Engineer: The target is a DNA-binding NarL/FixJ family response regulator from Pseudomonadota.

Target sequence: MNGIGGLTGLISLRVLQPMVPVAIVSATDDAVTIRAALALGAAGFISKSSSPETIKEAVKTILDGQIWSPLVGDEVGELDPEIVELILCMRKLTPQQGRVLAMMADGMLNKQIAHELNVSEATIKAHVSAVLYKLGVESQTQAVIRLARFKEEVLPVEAPTTGLH

Starting binder sequence: EDEFFERFREAFGSDRAVSFNYEKDGNLYRFRFYFDEDEDEEESEERRREIIFRLFEIALEAFPDSDFAFALDEDGDIYIPLQ

In silico complex, binder last:
Amino acid sequence: MNGIGGLTGLISLRVLQPMVPVAIVSATDDAVTIRAALALGAAGFISKSSSPETIKEAVKTILDGQIWSPLVGDEVGELDPEIVELILCMRKLTPQQGRVLAMMADGMLNKQIAHELNVSEATIKAHVSAVLYKLGVESQTQAVIRLARFKEEVLPVEAPTTGLH
Amino acid sequence: EDEFFERFREAFGSDRAVSFNYEKDGNLYRFRFYFDEDEDEEESEERRREIIFRLFEIALEAFPDSDFAFALDEDGDIYIPLQ
Repeated sequence: MNGIGGLTGLISLRVLQPMVPVAIVSATDDAVTIRAALALGAAGFISKSSSPETIKEAVKTILDGQIWSPLVGDEVGELDPEIVELILCMRKLTPQQGRVLAMMADGMLNKQIAHELNVSEATIKAHVSAVLYKLGVESQTQAVIRLARFKEEVLPVEAPTTGLH
Repeated sequence: EDEFFERFREAFGSDRAVSFNYEKDGNLYRFRFYFDEDEDEEESEERRREIIFRLFEIALEAFPDSDFAFALDEDGDIYIPLQ
């Protein structure tokens, strides 16, 4: 159940406090996911497996106005242009639209989203329409398909449970 | 009652942070620290970095299985999706 929620949290914080650096802290070390977070405007991406000394250096780097990333060499490369376009569209969302997008990505229906946000279904339909417009797609189905491809390529799969217990 | 807040209180409850407030708003944990009117900007920056580092450590311990976003301003806002 992890995924787009961390990135929509990034989007939300960037909209609310655009002058404040935001870091993602994650167990993933996937280069595509890291590149997507940086393209969404993250000031840093910190692996949860990092040593305390590395974490201190990352925080210092970010507070000094620099970007912290575990990517090196050719891992810094370019994202698929289709993914870059989607990221640029996602940066246009308001915080509420970002929440709606995250819930759509999780497969929630408009009624469920309305209930979760304690608003009318009509209000959610208006938000969905605005999200579709900003993403440049014609339908919620098209949006979900693009988000599914984005999740598959950019966000980590769940860590497998390894049975030692 | 949240393990994150419990760990936060244990780490900061009696120490040199002048005062602080925290709250939870949906998926967002927010921490605000109020520093003394310290004219030495370098000392204030170092103290802020240590508080932010401690918040990172506490968050890593409290949410070992969750990804989270962390705003790194003087308010120390942390955005964490609820499990």

Analyst: All structures and effects described here come from a prediction model, and real binding may differ.

Engineer: The first mutant changes the binder's Arg49 to Lys, Phe70 to Met and Asp73 to Asn. How does it fare?

Analyst: It scores above the starting design, and all three mutations carry forward. Lys49, in the second helix, keeps arginine's salt bridge to target Asp64 and its contact with Leu63. Met70, in the third strand, still pairs backbones with target Ala23, and Asn73, in a loop, still touches target Val20. These unchanged contacts don't explain the gain, and no single mutation can be credited.

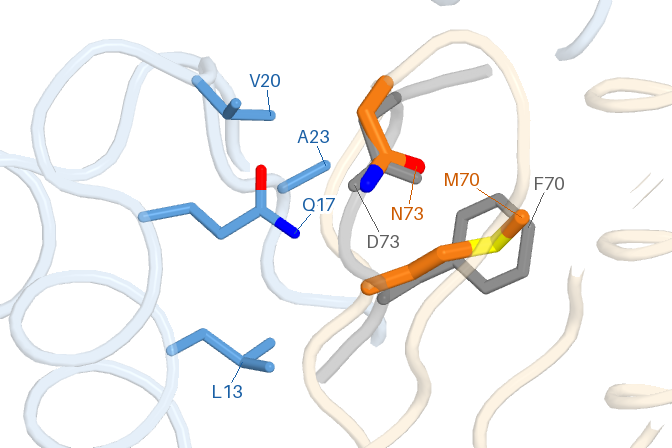
Phe70 to Met and Asp73 to Asn near target Leu13, Gln17, Val20 and Ala23, with old side chains gray, new ones orange and target residues blue. Throughout, dashed lines are the polar contacts of just the one model drawn; the text follows the consensus of the predictions, so the two can differ.

Engineer: What about Phe56 to Val, in the second helix?

Analyst: It scores level with the best design so far, so Phe56 stays. The ring lies against target Val25, Ile46, Ile55 and Val59, whereas the smaller valine reaches only Ile55. Surprisingly, giving up that hydrophobic packing has no clear predicted cost.

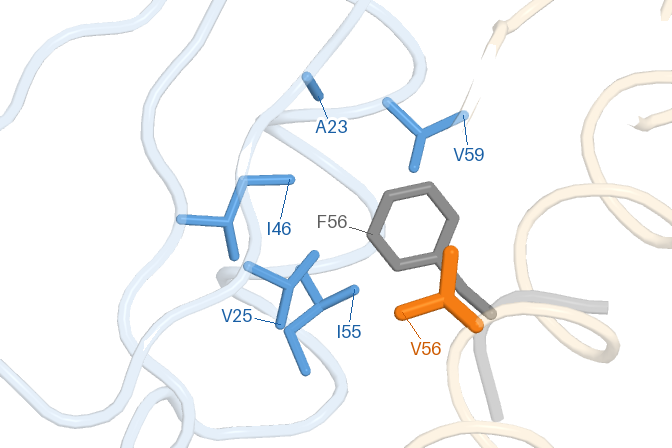
Phe56 to Val, with target Val25, Ile46, Ile55 and Val59.

Engineer: And Ala71 to Val, in the third strand?

Analyst: Predicted binding is about the same. Valine keeps alanine's contact with target Leu13 and adds Val20, but the extra bulk brings no evident benefit. Ala71 remains.

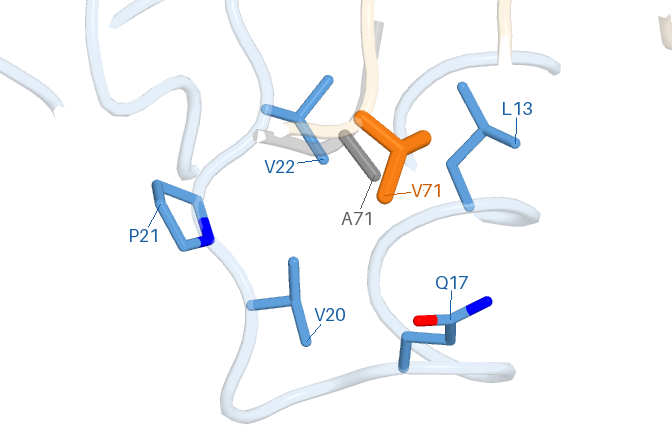
Ala71 to Val, with target Leu13, Val20 and Val22.

Engineer: What does Pro81 to Leu do in the fourth strand?

Analyst: The modelled interaction gets much stronger, and this becomes the best design so far. Proline touches target Gly5, while leucine settles against Gly9 and Leu13. Glycine leaves room on the target's helix, which a longer hydrophobic side chain can plausibly fill; removing proline may also suit the strand.

Other contacts shift too. The binder's Asn73 and Asp77 both engage target Gln17, Leu60 moves from target Lys48 to Ile55, and Ala71 loosens from target Leu13.

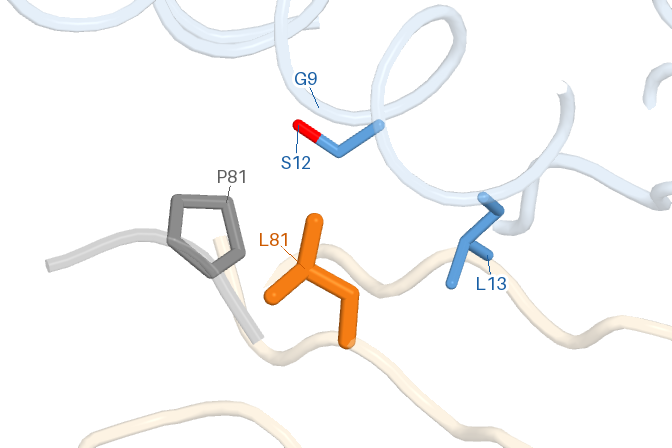
Pro81 to Leu, with the old binder laid onto the new pose beside target Gly9, Ser12 and Leu13.

Engineer: How about Pro64 to Trp, in the loop after the second helix?

Analyst: It makes no appreciable difference to predicted binding, and Pro64 stays. Either residue hydrogen-bonds to target Lys48 through its backbone, and the large ring finds no new partner.

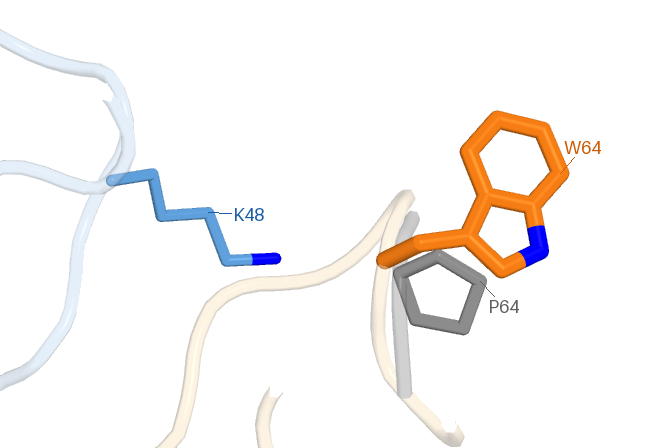
Pro64 to Trp, with target Lys48.

Engineer: Suppose we combine Glu41 to Pro, Ser66 to Glu and Leu72 to Met?

Analyst: That mutant ties with the best design so far and is set aside. Position 41, in the second helix, has no lasting target contact either way. In the loops, Glu66 keeps serine's backbone bond to target Lys48, and Met72 extends leucine's packing on target Ile62 and Leu63 to Ala23 and Val59.

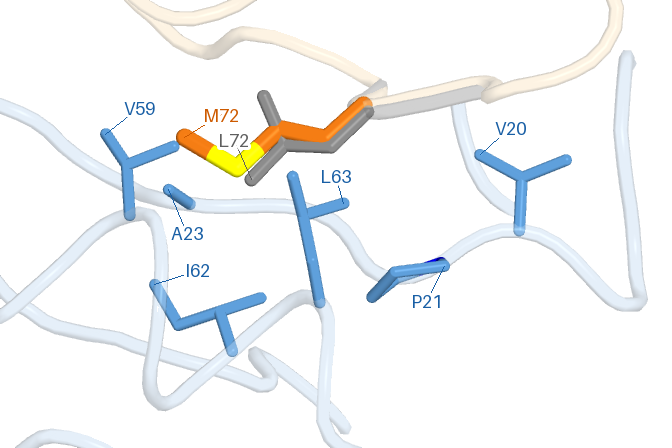
Leu72 to Met in the combined mutant, with target Ala23, Val59, Ile62 and Leu63.

Engineer: And Leu72 to Met alone?

Analyst: Again the modelled interaction holds steady, so Leu72 stays. Methionine makes the same wider contacts and preserves the backbone hydrogen bond with target Pro21. Leucine apparently fills enough of this hydrophobic patch already.

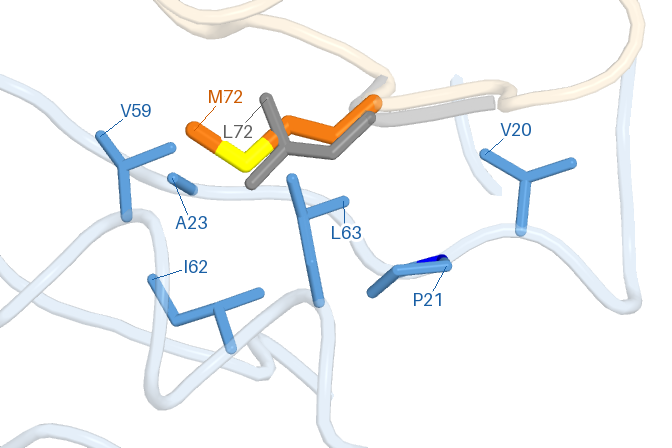
Leu72 to Met alone, with target Pro21, Ala23, Val59, Ile62 and Leu63.

Engineer: What happens with Leu28 to Phe, Ala71 to Tyr and Glu74 to Met?

Analyst: Together they are predicted to diminish binding, and none is kept. Phe28, in the second strand, presses on target Leu13 and Leu16, which leucine only grazes. Tyr71 lies against target Leu13, Gln17, Val20 and Val22, all just brushed by alanine, and hydrogen-bonds to the Leu13 backbone. Met74, in a loop, keeps glutamate's contact with target Leu63.

However, the binder's Asn73 and Asp77 lose target Gln17, and Phe53 loses target Ile55. The added bulk may displace useful contacts, though no one mutation can be blamed.

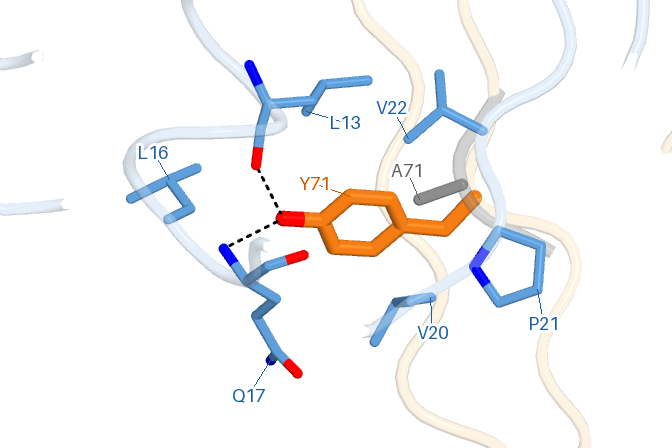
Ala71 to Tyr, with target Leu13, Gln17, Val20 and Val22.

Engineer: What of Glu57 to Phe, in the second helix?

Analyst: It is predicted to bind about as well, and Glu57 stays. Glutamate has no consistent partner, while the ring reaches target Pro52 and Ile55. The binder's Phe53 loses Ile55 meanwhile, so one contact may simply replace another.

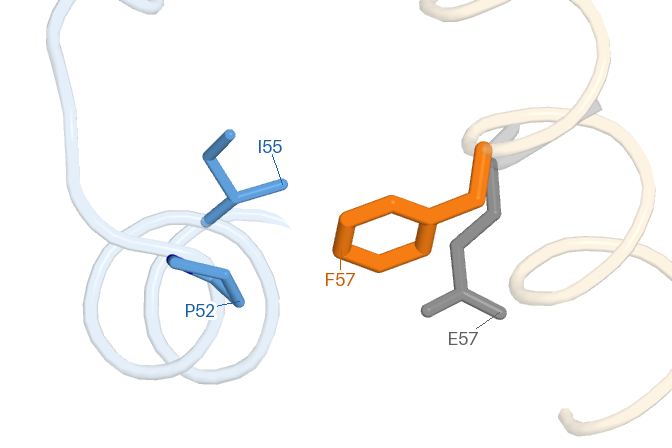
Glu57 to Phe, with target Pro52 and Ile55.

Engineer: And reversing a charge with Lys49 to Glu?

Analyst: Predicted binding hardly moves, so Lys49 remains. Glutamate still touches target Leu63 and trades the salt bridge with Asp64 for one with Lys60, although it sits near Asp64's like charge. Having both charges nearby may let the target accommodate either sign.

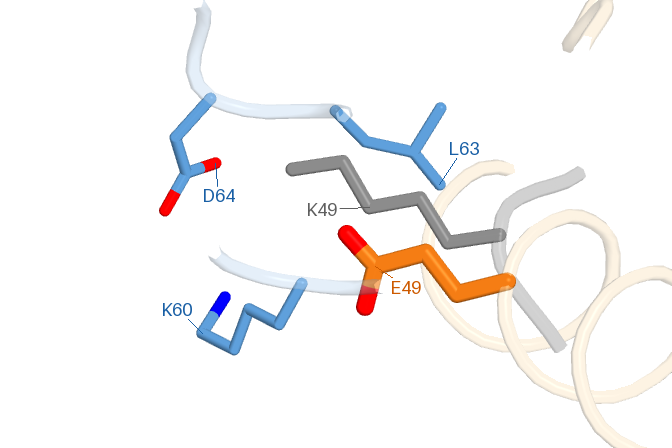
Lys49 to Glu, with target Lys60, Leu63 and Asp64.

Engineer: How does Glu74 to Leu compare?

Analyst: It scores on a par with the best design so far, and Glu74 stays. Both side chains rest on target Leu63, so glutamate's carbon stem may be all this contact needs. The binder's Tyr79 gains target Leu13, while Asn73 loses target Gln17.

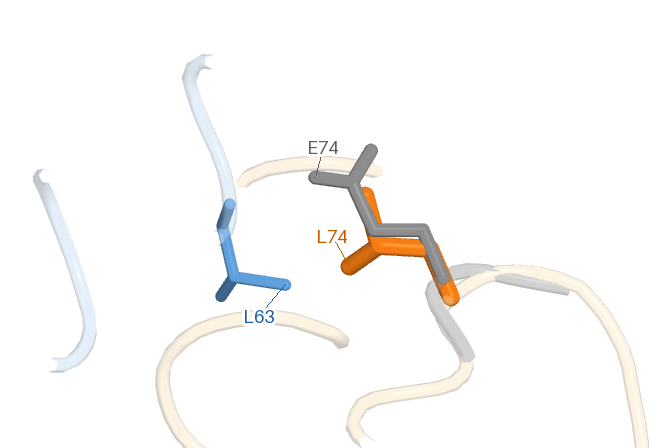
Glu74 to Leu, with target Leu63.

Engineer: What about Leu81 to Phe?

Analyst: This mutant is predicted to bind better and becomes the best design so far. Phenylalanine keeps leucine's contacts with target Gly9 and Leu13 and adds Ser12. The binder's Tyr79 also meets Leu13, though Asp67 loses a hydrogen bond to the target's Met1 backbone. A broad ring probably covers this exposed helix face more fully.

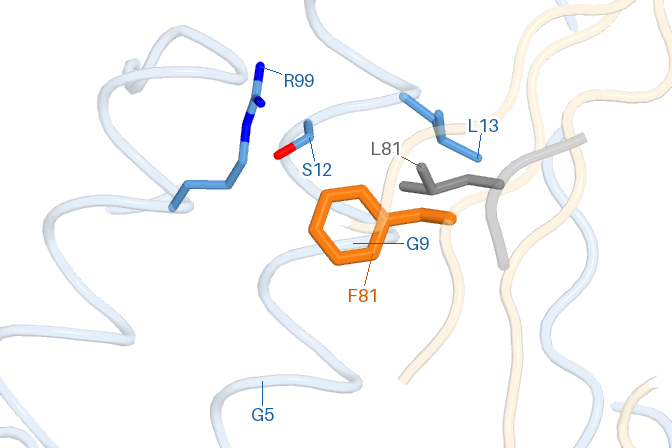
Leu81 to Phe, with target Gly9, Ser12 and Leu13.

Engineer: And Phe68 to Tyr, in the third strand?

Analyst: The modelled interaction is essentially unchanged, so Phe68 stays. Both residues pair backbones with target Val25 and lean on it, and the added hydroxyl gains no partner.

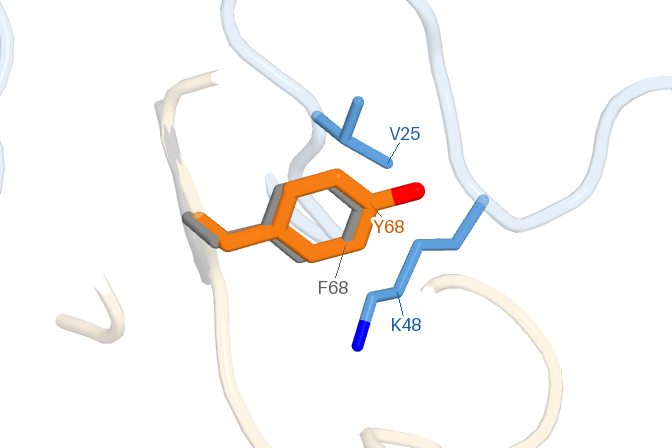
Phe68 to Tyr, with target Val25 and Lys48.

Engineer: What does Gln83 to Ile do at the binder's C-terminus?

Analyst: It scores below the best design so far and is dropped. Glutamine lies along target Gly5 and Gly6, whereas isoleucine touches Met1 and Gly6. The binder's Phe81 also loses target Ser12, and Leu60 loses target Ile55. A branched side chain may fit less well against the glycines and unsettle the pose.

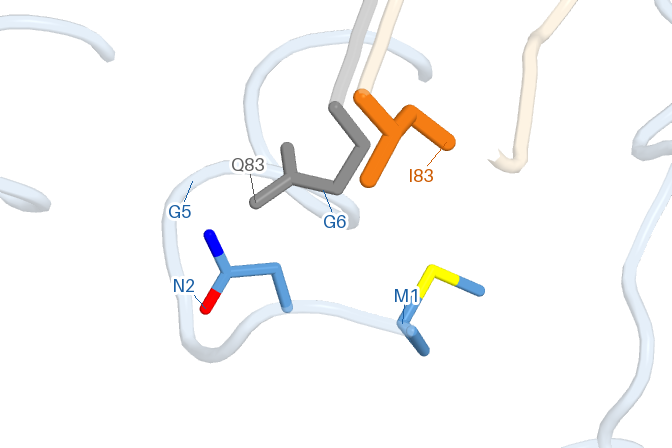
Gln83 to Ile, with target Met1, Gly5 and Gly6.

Engineer: How about Leu72 to Val?

Analyst: The modelled interaction gets far weaker, so Leu72 stays. Valine only skims target Val20 and Pro21, losing both the backbone bond with Pro21 and the packing on Ile62 and Leu63. The binder's Glu74 also lets go of target Leu63, and Asp77 of target Gln17. Since methionine is tolerated, this position probably needs reach, which valine, short and branched near the backbone, lacks.

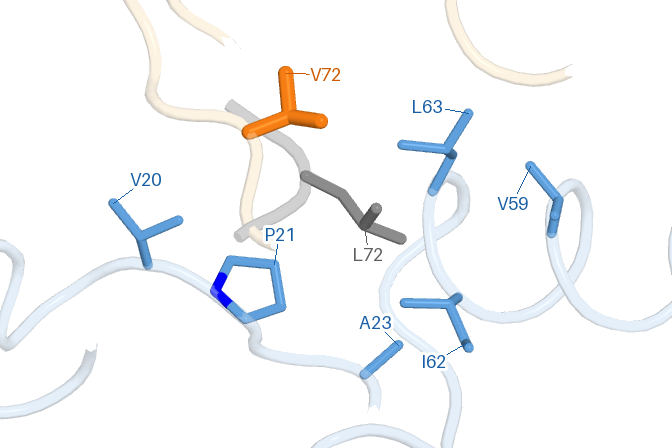
Leu72 to Val, with target Val20, Pro21, Ile62 and Leu63.

Engineer: What if we combine Asn73 to Asp, Asp77 to Glu and Phe81 to Lys?

Analyst: The mutant is predicted to bind worse, and none of these carries forward. Asp73 keeps target Val20 but loses Gln17, and Glu77, in the fourth strand, loses aspartate's backbone bond to Gln17. Lys81 still reaches target Gly9 and Leu13 but not Ser12, and brings a charge to a largely nonpolar surface. Any of these could contribute.

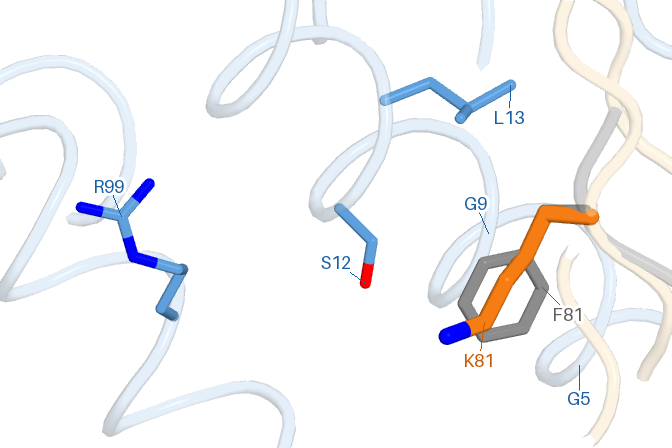
Phe81 to Lys, with target Gly9, Ser12 and Leu13.

Engineer: And Ala71 to Gly?

Analyst: Predicted binding stays about level, and Ala71 is retained. Like alanine, glycine makes only glancing contact around target Leu13, Val20, Pro21 and Val22, so the methyl group seems to contribute little.

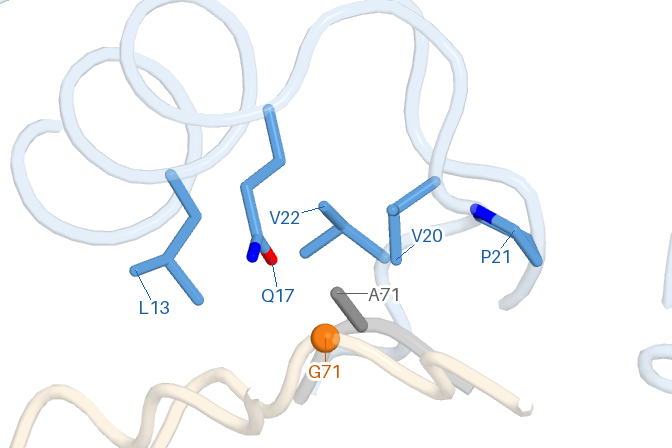
Ala71 to Gly, with target Leu13, Val20, Pro21 and Val22.

Engineer: Which design is best overall?

Analyst: The one carrying Arg49 to Lys, Phe70 to Met, Asp73 to Asn and Pro81 to Phe. It scores far above the start, and its interface is confidently predicted.

Final sequence: EDEFFERFREAFGSDRAVSFNYEKDGNLYRFRFYFDEDEDEEESEERRKEIIFRLFEIALEAFPDSDFAMALNEDGDIYIFLQ

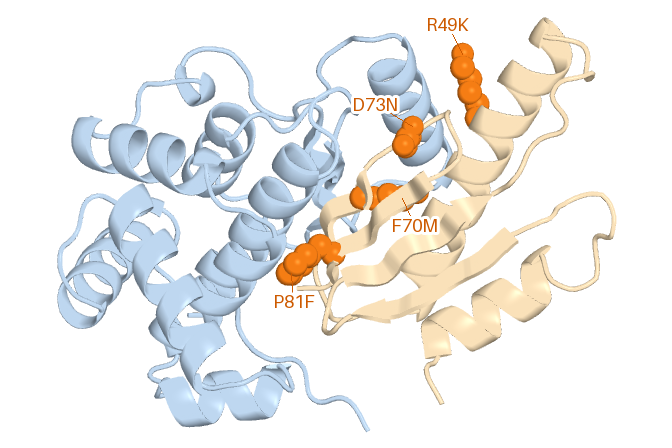
The final complex, with the target pale blue, the binder pale orange and side chains that differ from the start as orange spheres.

Engineer: So what does this target want from a binder?

Analyst: The predictions favor backbone pairing from binder positions 68, 70 and 72 to target Val25, Ala23 and Pro21, with hydrophobic packing on either side. The clearest preferences are a large hydrophobic residue at binder position 81, with Phe the best tried, over target Gly9, Ser12 and Leu13, and Leu or Met at binder position 72, reaching target Ile62 and Leu63. They also favor keeping Gln83 against the target's glycines and, less certainly, Asn73 and Asp77 beside target Gln17.

The binder's second helix covers target Ile55, Val59 and Leu63, yet tolerates a smaller residue at 56 and either charge at 49. Ala suffices at binder position 71. The predictions argue against Pro at 81, Val at 72 and Ile at 83, while Tyr at 71 and Lys at 81 are suspect only as parts of combinations. Extra contacts alone often bring no predicted gain.